# Reading a helical interface, one substitution at a time

## The starting design and how it sits

The target is a YCII-related domain-containing protein from Ignavibacteriota; the sequence shown may be only one domain of it.

Target sequence: MHFIIIARDFKDEKALERRMAARTEHLKNADKLREEGKLVYAAALLNEEGKMAGSIMAVNFDSEAELNETWIKNEPYVLGKVWETVEINKAAPAPVTQDRK

The binder is a 94-residue minibinder.

Starting design: SDFEEEFANASEEDKAKIRAIMAEVRAIAEEKFAELGKRDEVTRDDLYDIMLELEAIRQRLFRENGLSLDLGYDAQGLMIPEYYAMFDEVVASR

Every structure here is computed, and every effect is a model's estimate of the interface, not a laboratory measurement. Whether any of these designs really binds is unknown.

In the starting model, the binder lays its helices 3 and 4 against a largely helical surface of the target, running from Leu16 to Glu35, with Lys51 and Met52 contributing from a loop. This surface mixes greasy residues (Leu16, Met20, Leu27) with charged ones of both signs.

From helix 3, the binder's Arg44 pairs with the target's Asp31, and its Asp45 with the target's Lys28. Binder Tyr48 lies against target Thr24 and Lys28 and hydrogen-bonds to Asp31. From helix 4, binder Tyr73 covers target Leu16, Arg19, Met20, Arg23 and Met52, while binder Asp74 pairs with target Lys51. Binder Leu69, Gln76, Ile80 and Tyr84 fill in along the same helix.

Each design below is compared with the reference, meaning the best design so far.

## Helix 3 facing Thr24 to Asp31

The first design carries L52R. In the reference, binder Leu52 rests on the target's Thr24, close to charged neighbors. Introducing L52R into the binder is predicted to raise its affinity for the target. The new Arg52 forms a salt bridge with target Glu25, although it also sits near the like-charged Lys28. Binder Leu69 gains contact with target Leu16. The likely benefit is a charge partner for Glu25 that leucine cannot provide. L52R is carried forward.

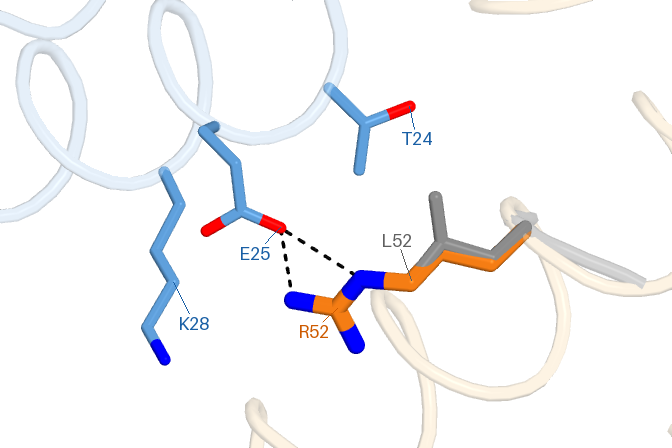
L52R beside target residues Thr24, Glu25 and Lys28, with the old side chain in gray, the new one in orange and the target's residues in blue. The close-ups each come from a single predicted structure, whose polar contacts are dashed; the text goes by what most predictions agree on, which may be fewer bonds.

The next design combines Y48R and R52A. Binder Tyr48 touches target Thr24 and Lys28 and hydrogen-bonds to Asp31; binder Arg52 holds the new salt bridge to Glu25. In the model, the Y48R and R52A change seems to hurt badly. No trustworthy placement emerges, so there are no new contacts to read. Alanine cannot replace the lost charge pair, and arginine brings a positive charge near Lys28, but the two effects cannot be separated. The reference stays.

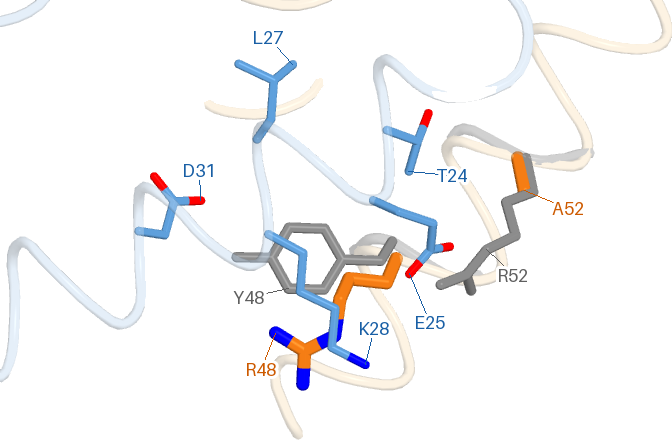
Y48R and R52A laid onto the earlier design's pose, near target residues Thr24, Glu25, Leu27, Lys28 and Asp31.

## The acidic end, together with helix 4

This design pairs R44H with Q76I. In the reference, binder Arg44 now forms its salt bridge with target Glu35, and binder Gln76 lies on target Arg23 and hydrogen-bonds to it. Once R44H and Q76I are made, the interaction with the target is predicted to be severely undermined. His44 makes only marginal contact with Asp31, and Ile76 shifts to Met20. Binder Tyr48, Gln59 and Leu69 lose contacts with Thr24, Met20 and Leu16 respectively. Isoleucine cannot hydrogen-bond through its side chain, which may contribute, but the pair does not show which substitution matters more. The reference stands.

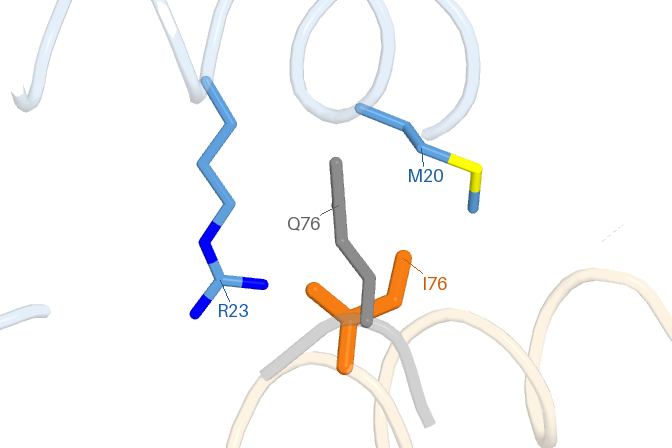
Q76I near target residues Met20 and Arg23.

Next come R44V and Y84F. Arg44 again starts from its salt bridge with target Glu35, while binder Tyr84 packs against target Asp31 and hydrogen-bonds to it. Here is the call for R44V with Y84F: predicted binding is sharply down. The model offers no reliable pose. Valine has no charge for Glu35 and phenylalanine no hydroxyl for Asp31, so both losses are plausible causes, with no way to divide the blame. Neither substitution is kept.

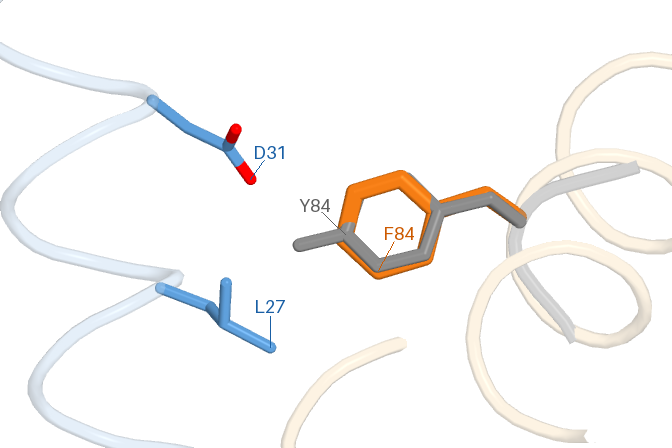
Y84F laid onto the earlier design's pose, near target residues Leu27 and Asp31.

## Between the helices: positions 55, 52 and 69

E55I is made alone. Binder Glu55 sits at the fringe, only grazing the target's Met20. Under E55I, binding to the target is predicted to be worse. Ile55 has an equally slight contact, now with Thr24. The contacts do not explain the drop, and the reference is unchanged.

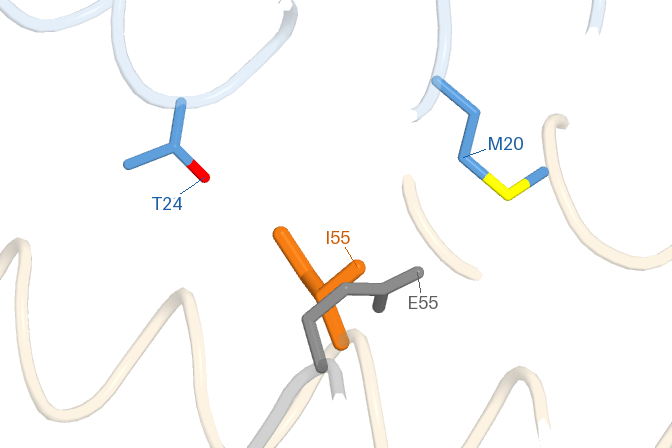
E55I near target residues Met20 and Thr24.

The next design joins R52M to L69A. Binder Arg52 pairs with target Glu25, while binder Leu69 covers target Leu16, Glu17 and Met20. The R52M and L69A variant's affinity for the target is estimated to be far lower than that of the reference. The pose is too uncertain to give contacts. Methionine removes the charge and alanine much of the greasy bulk; either or both could be responsible. The reference carries on.

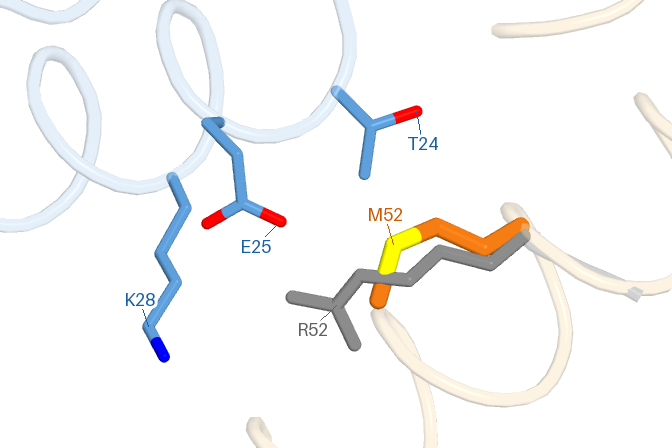
R52M laid onto the earlier design's pose, near target residues Thr24, Glu25 and Lys28.

The same two positions then receive R52N and L69F, starting from the same contacts. Introducing R52N and L69F into the binder is predicted to lower its affinity for the target. Asn52 hydrogen-bonds to target Thr24 and rests on it, but the salt bridge to Glu25 is gone. Phe69 keeps Glu17 and Met20 and loses Leu16, and binder Gln59 leaves Met20. The missing charge pair is a reasonable suspect, though L69F may share in the effect. Neither substitution is adopted.

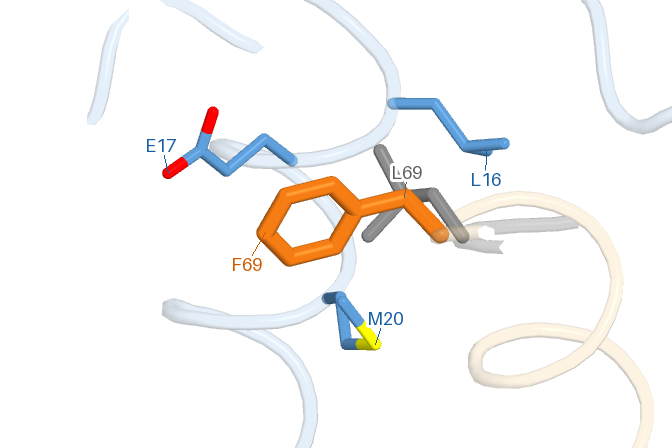
L69F near target residues Leu16, Glu17 and Met20.

## Arg44 and the helix 4 face

R44N now tests position 44 by itself, where the binder's arginine forms a salt bridge with target Glu35. The R44N change seems to hurt, according to the model. Asn44 still reaches Glu35 through a hydrogen bond, but binder Tyr48 loses Thr24 and binder Leu69 loses Leu16. Asparagine is neutral, so a weaker hold on an acidic partner is the likely reason. Arg44 remains in the reference.

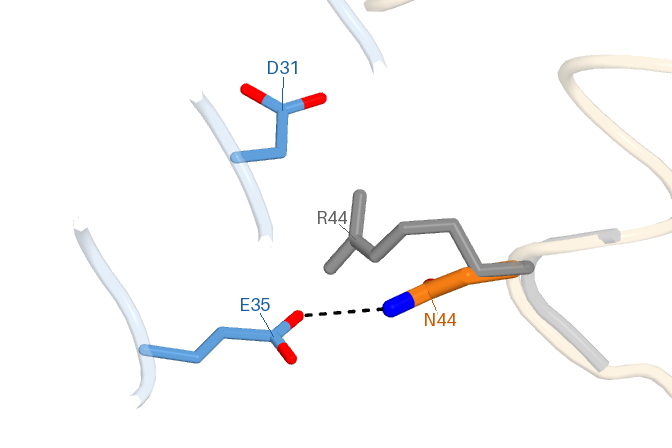
R44N near target residues Asp31 and Glu35.

E55A and Q76M come together next. Binder Glu55 has its slight contact with target Met20, and binder Gln76 both packs against target Arg23 and hydrogen-bonds to it. Once E55A and Q76M are made, the interaction with the target is predicted to be undermined. Ala55 has no steady contact, and Met76 still lies on Arg23 but without the hydrogen bond. That lost bond may matter, yet E55A is an equally open possibility. The reference is retained.

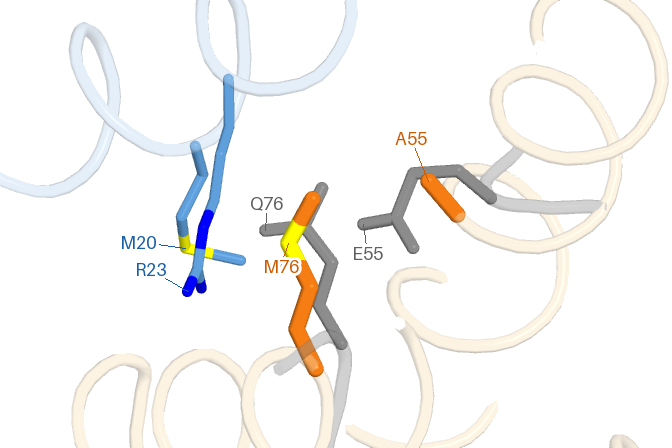
Q76M and E55A, with target residues Met20 and Arg23 drawn.

The following design has R52K and I80F. Binder Arg52 pairs with target Glu25, and binder Ile80 packs on target Arg23 and Leu27. Here is the call for R52K with I80F: predicted binding is down. Lys52 keeps the salt bridge and adds contact with Thr24, while Phe80 touches the same two residues as before. Around them, binder Arg44 and Tyr48 gain packing on Asp31, and Tyr48 also gains Leu27. Tyr48 loses Thr24, Gln59 loses Met20 and Leu69 loses Leu16. Such a mixed exchange gives no clear reason for the drop. The reference holds.

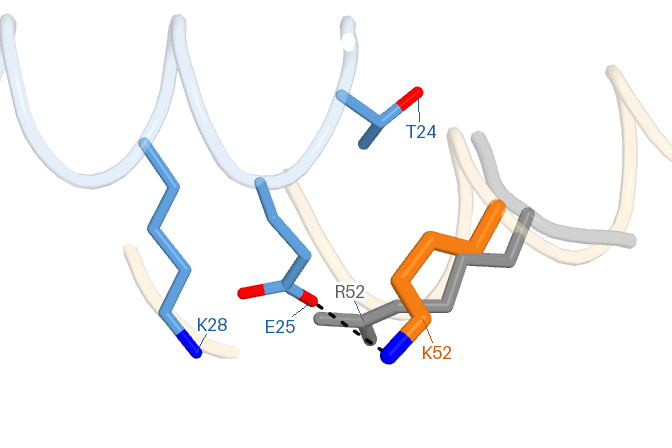
R52K near target residues Thr24, Glu25 and Lys28.

## The two tyrosines, 48 and 73

Y48Q and Y73E alter both aromatic residues at once. Binder Tyr48 contacts target Thr24, Lys28 and Asp31. Binder Tyr73 packs on target Leu16, Arg19, Met20, Arg23 and Met52, hydrogen-bonds to Arg19, and makes a further hydrogen bond to Arg23 through its own backbone. Under Y48Q and Y73E, binding to the target is predicted to be far worse. No dependable pose remains. Both aromatic rings are gone, and glutamate is a poor match for greasy neighbors such as Leu16 and Met20; the pairing hides each share. The reference keeps both tyrosines.

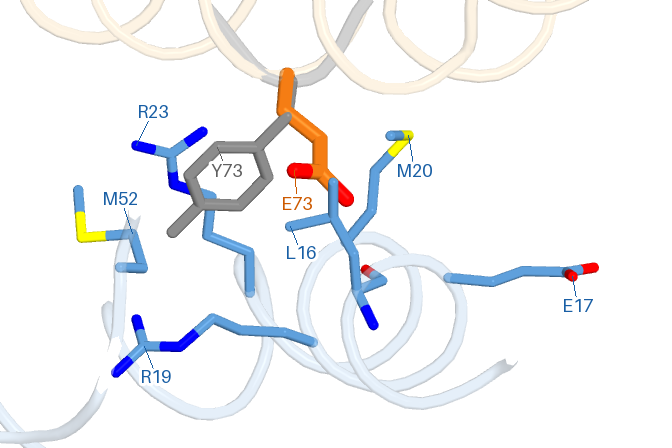
Y73E laid onto the earlier design's pose, near target residues Leu16, Glu17, Arg19, Met20, Arg23 and Met52.

Y48H isolates position 48, with the same tyrosine contacts at the outset. The Y48H variant's affinity for the target is estimated to be far lower than that of the reference. His48 still packs on Lys28 and hydrogen-bonds to Asp31, but it no longer covers Thr24. Binder Asp45 loses its salt bridge with Lys28, and binder Leu69 loses Leu16, while Arg44 gains packing on Asp31. Histidine's smaller ring may fill this site less well. Tyr48 stays.

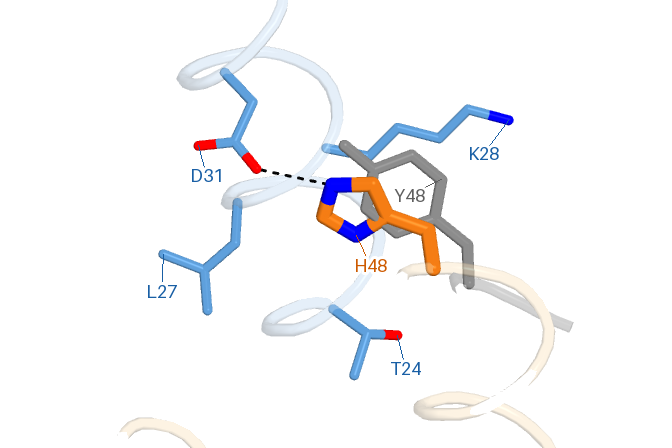
Y48H near target residues Thr24, Leu27, Lys28 and Asp31.

## Helix 4 beside Lys51, and Tyr48 again

D70E and Y73F are introduced together. In the reference, binder Asp70 forms a salt bridge with target Lys51, and binder Tyr73 has its broad packing plus the hydrogen bond to Arg19. Introducing D70E and Y73F into the binder is predicted to raise its affinity for the target. Glu70 keeps the salt bridge and adds packing on Leu16. Phe73 keeps all of its packing and the backbone hydrogen bond to Arg23, giving up only the bond to Arg19. Binder Leu69 loses Leu16. Glutamate's longer side chain and phenylalanine's greasier ring could each help, but this design cannot apportion credit. Both are carried forward.

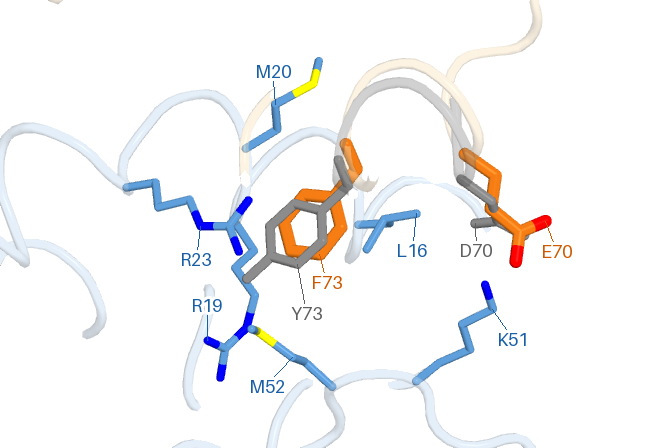
Y73F and D70E near target residues Leu16, Arg19, Met20, Arg23, Lys51 and Met52.

Y48L follows on the updated reference, where binder Tyr48 packs on target Lys28 and hydrogen-bonds to Asp31. In the model, the Y48L change seems to hurt severely. The prediction yields no credible pose. Leucine is greasy but cannot hydrogen-bond through its side chain, so the lost link to Asp31 is a likely factor. Tyr48 is retained.

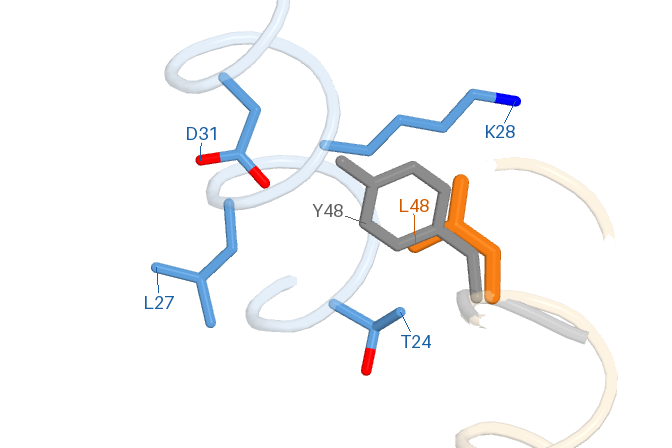
Y48L laid onto the earlier design's pose, near target residues Thr24, Leu27, Lys28 and Asp31.

E70D and Q76M are then combined. Binder Glu70 packs on target Leu16 and pairs with Lys51. Binder Gln76 touches target Met20 and Arg23, with its side chain hydrogen-bonding to Met20's backbone and to Arg23. Once E70D and Q76M are made, the interaction with the target is predicted to be preserved much as in the reference. Asp70 keeps Leu16 but loses the salt bridge; Met76 keeps only its packing on Arg23. Perhaps these polar contacts add little here, or the two changes offset each other. With no gain, the reference stays.

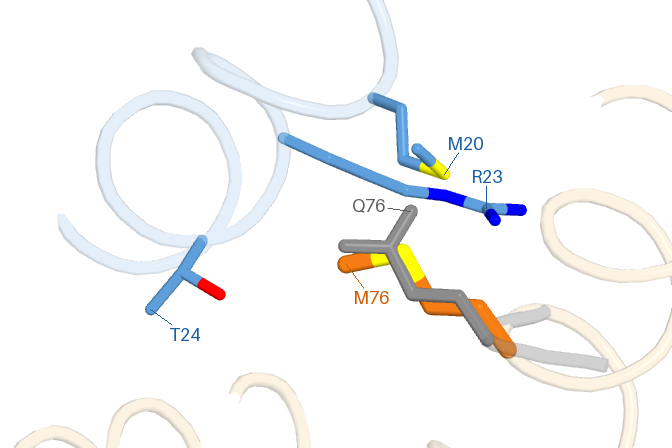
Q76M near target residues Met20, Arg23 and Thr24.

## The edges of the packed surface: 69 and 51

L69R is tested alone. Binder Leu69 packs on target Glu17 and Met20. Here is the call for L69R: predicted binding is down. Arg69 forms a salt bridge with Glu17 and still packs on it, but it loses Met20 and comes near the like-charged Lys14. The new charge pair apparently does not repay the lost greasy contact. Leu69 remains.

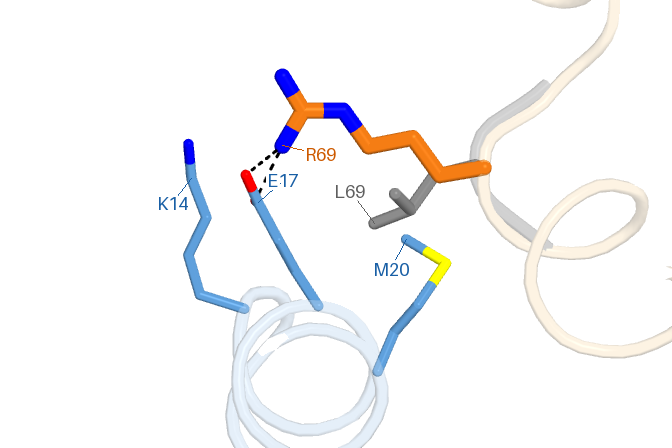
L69R near target residues Lys14, Glu17 and Met20.

M51Y changes a helix 3 residue that packs on the target's Thr24. Under M51Y, binding to the target is predicted to be far worse. Tyr51 keeps Thr24 and adds Leu27, which binder Tyr48 also reaches, but binder Tyr84 loses both its packing and its hydrogen bond at Asp31. The bulkier ring may disturb its surroundings, so extra contact at one site need not help the whole. Met51 is kept.

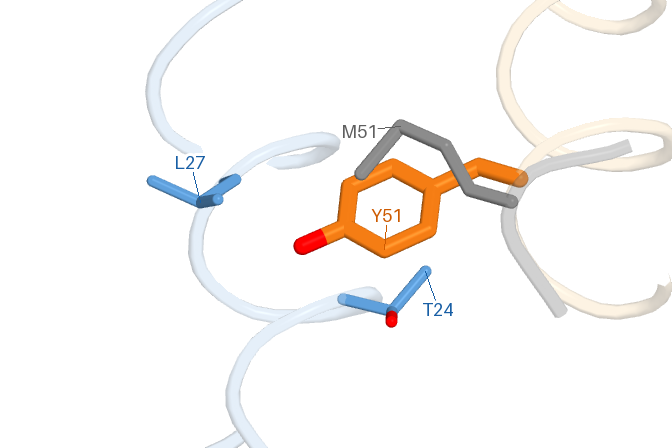
M51Y near target residues Thr24 and Leu27.

## The best design and what this target wants

The overall best design carries L52R, D70E and Y73F, and is predicted to bind far better than the starting design.

Best design: SDFEEEFANASEEDKAKIRAIMAEVRAIAEEKFAELGKRDEVTRDDLYDIMRELEAIRQRLFRENGLSLELGFDAQGLMIPEYYAMFDEVVASR

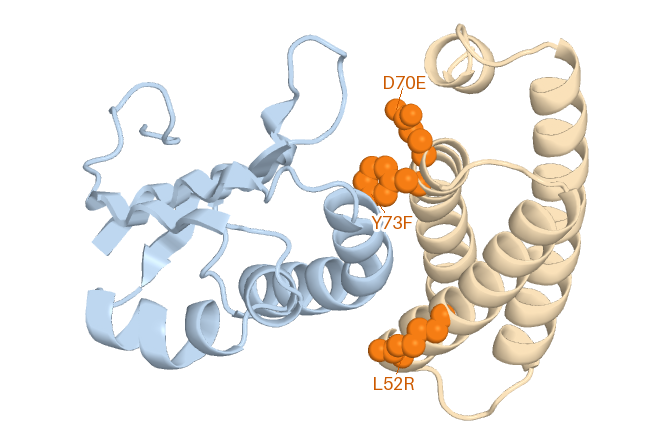
The whole final complex, with the target in pale blue, the binder in pale orange and the side chains that differ from the start as orange spheres.

On helix 3, the predictions favor tyrosine at binder position 48 most clearly. Histidine and leucine each fare far worse there alone, as do arginine and glutamine in company with other changes. The site appears to want an aromatic ring that can also hydrogen-bond to target Asp31; histidine shows that keeping the bond is not enough.

Position 52 favors arginine, facing target Glu25. Gaining it helps by itself, while every later replacement comes with a partner and fares worse, even lysine, which keeps the salt bridge. Position 44 also favors arginine near Glu35: neutral asparagine alone is worse, and the histidine and valine designs agree without isolating the site. Met51 is better left unenlarged by tyrosine, and Glu55 unchanged to isoleucine, though the contacts do not say why.

On helix 4, position 69 favors a greasy residue, and leucine is the best seen. Arginine alone is worse; alanine and phenylalanine are tested only alongside changes at 52. Position 73 suits a large aromatic side chain over Leu16 and Met20. Phenylalanine works there with D70E, while glutamate fails only in a double change. An acidic residue at 70 suits nearby Lys51, but glutamate's advantage over aspartate is unproven. Gln76 may tolerate methionine, since one paired design holds steady and another falls.

Overall, the predictions favor matching charge to charge at the rim, keeping greasy and aromatic groups over Leu16 and Met20, and avoiding replacements that add a local contact while disturbing their neighbors.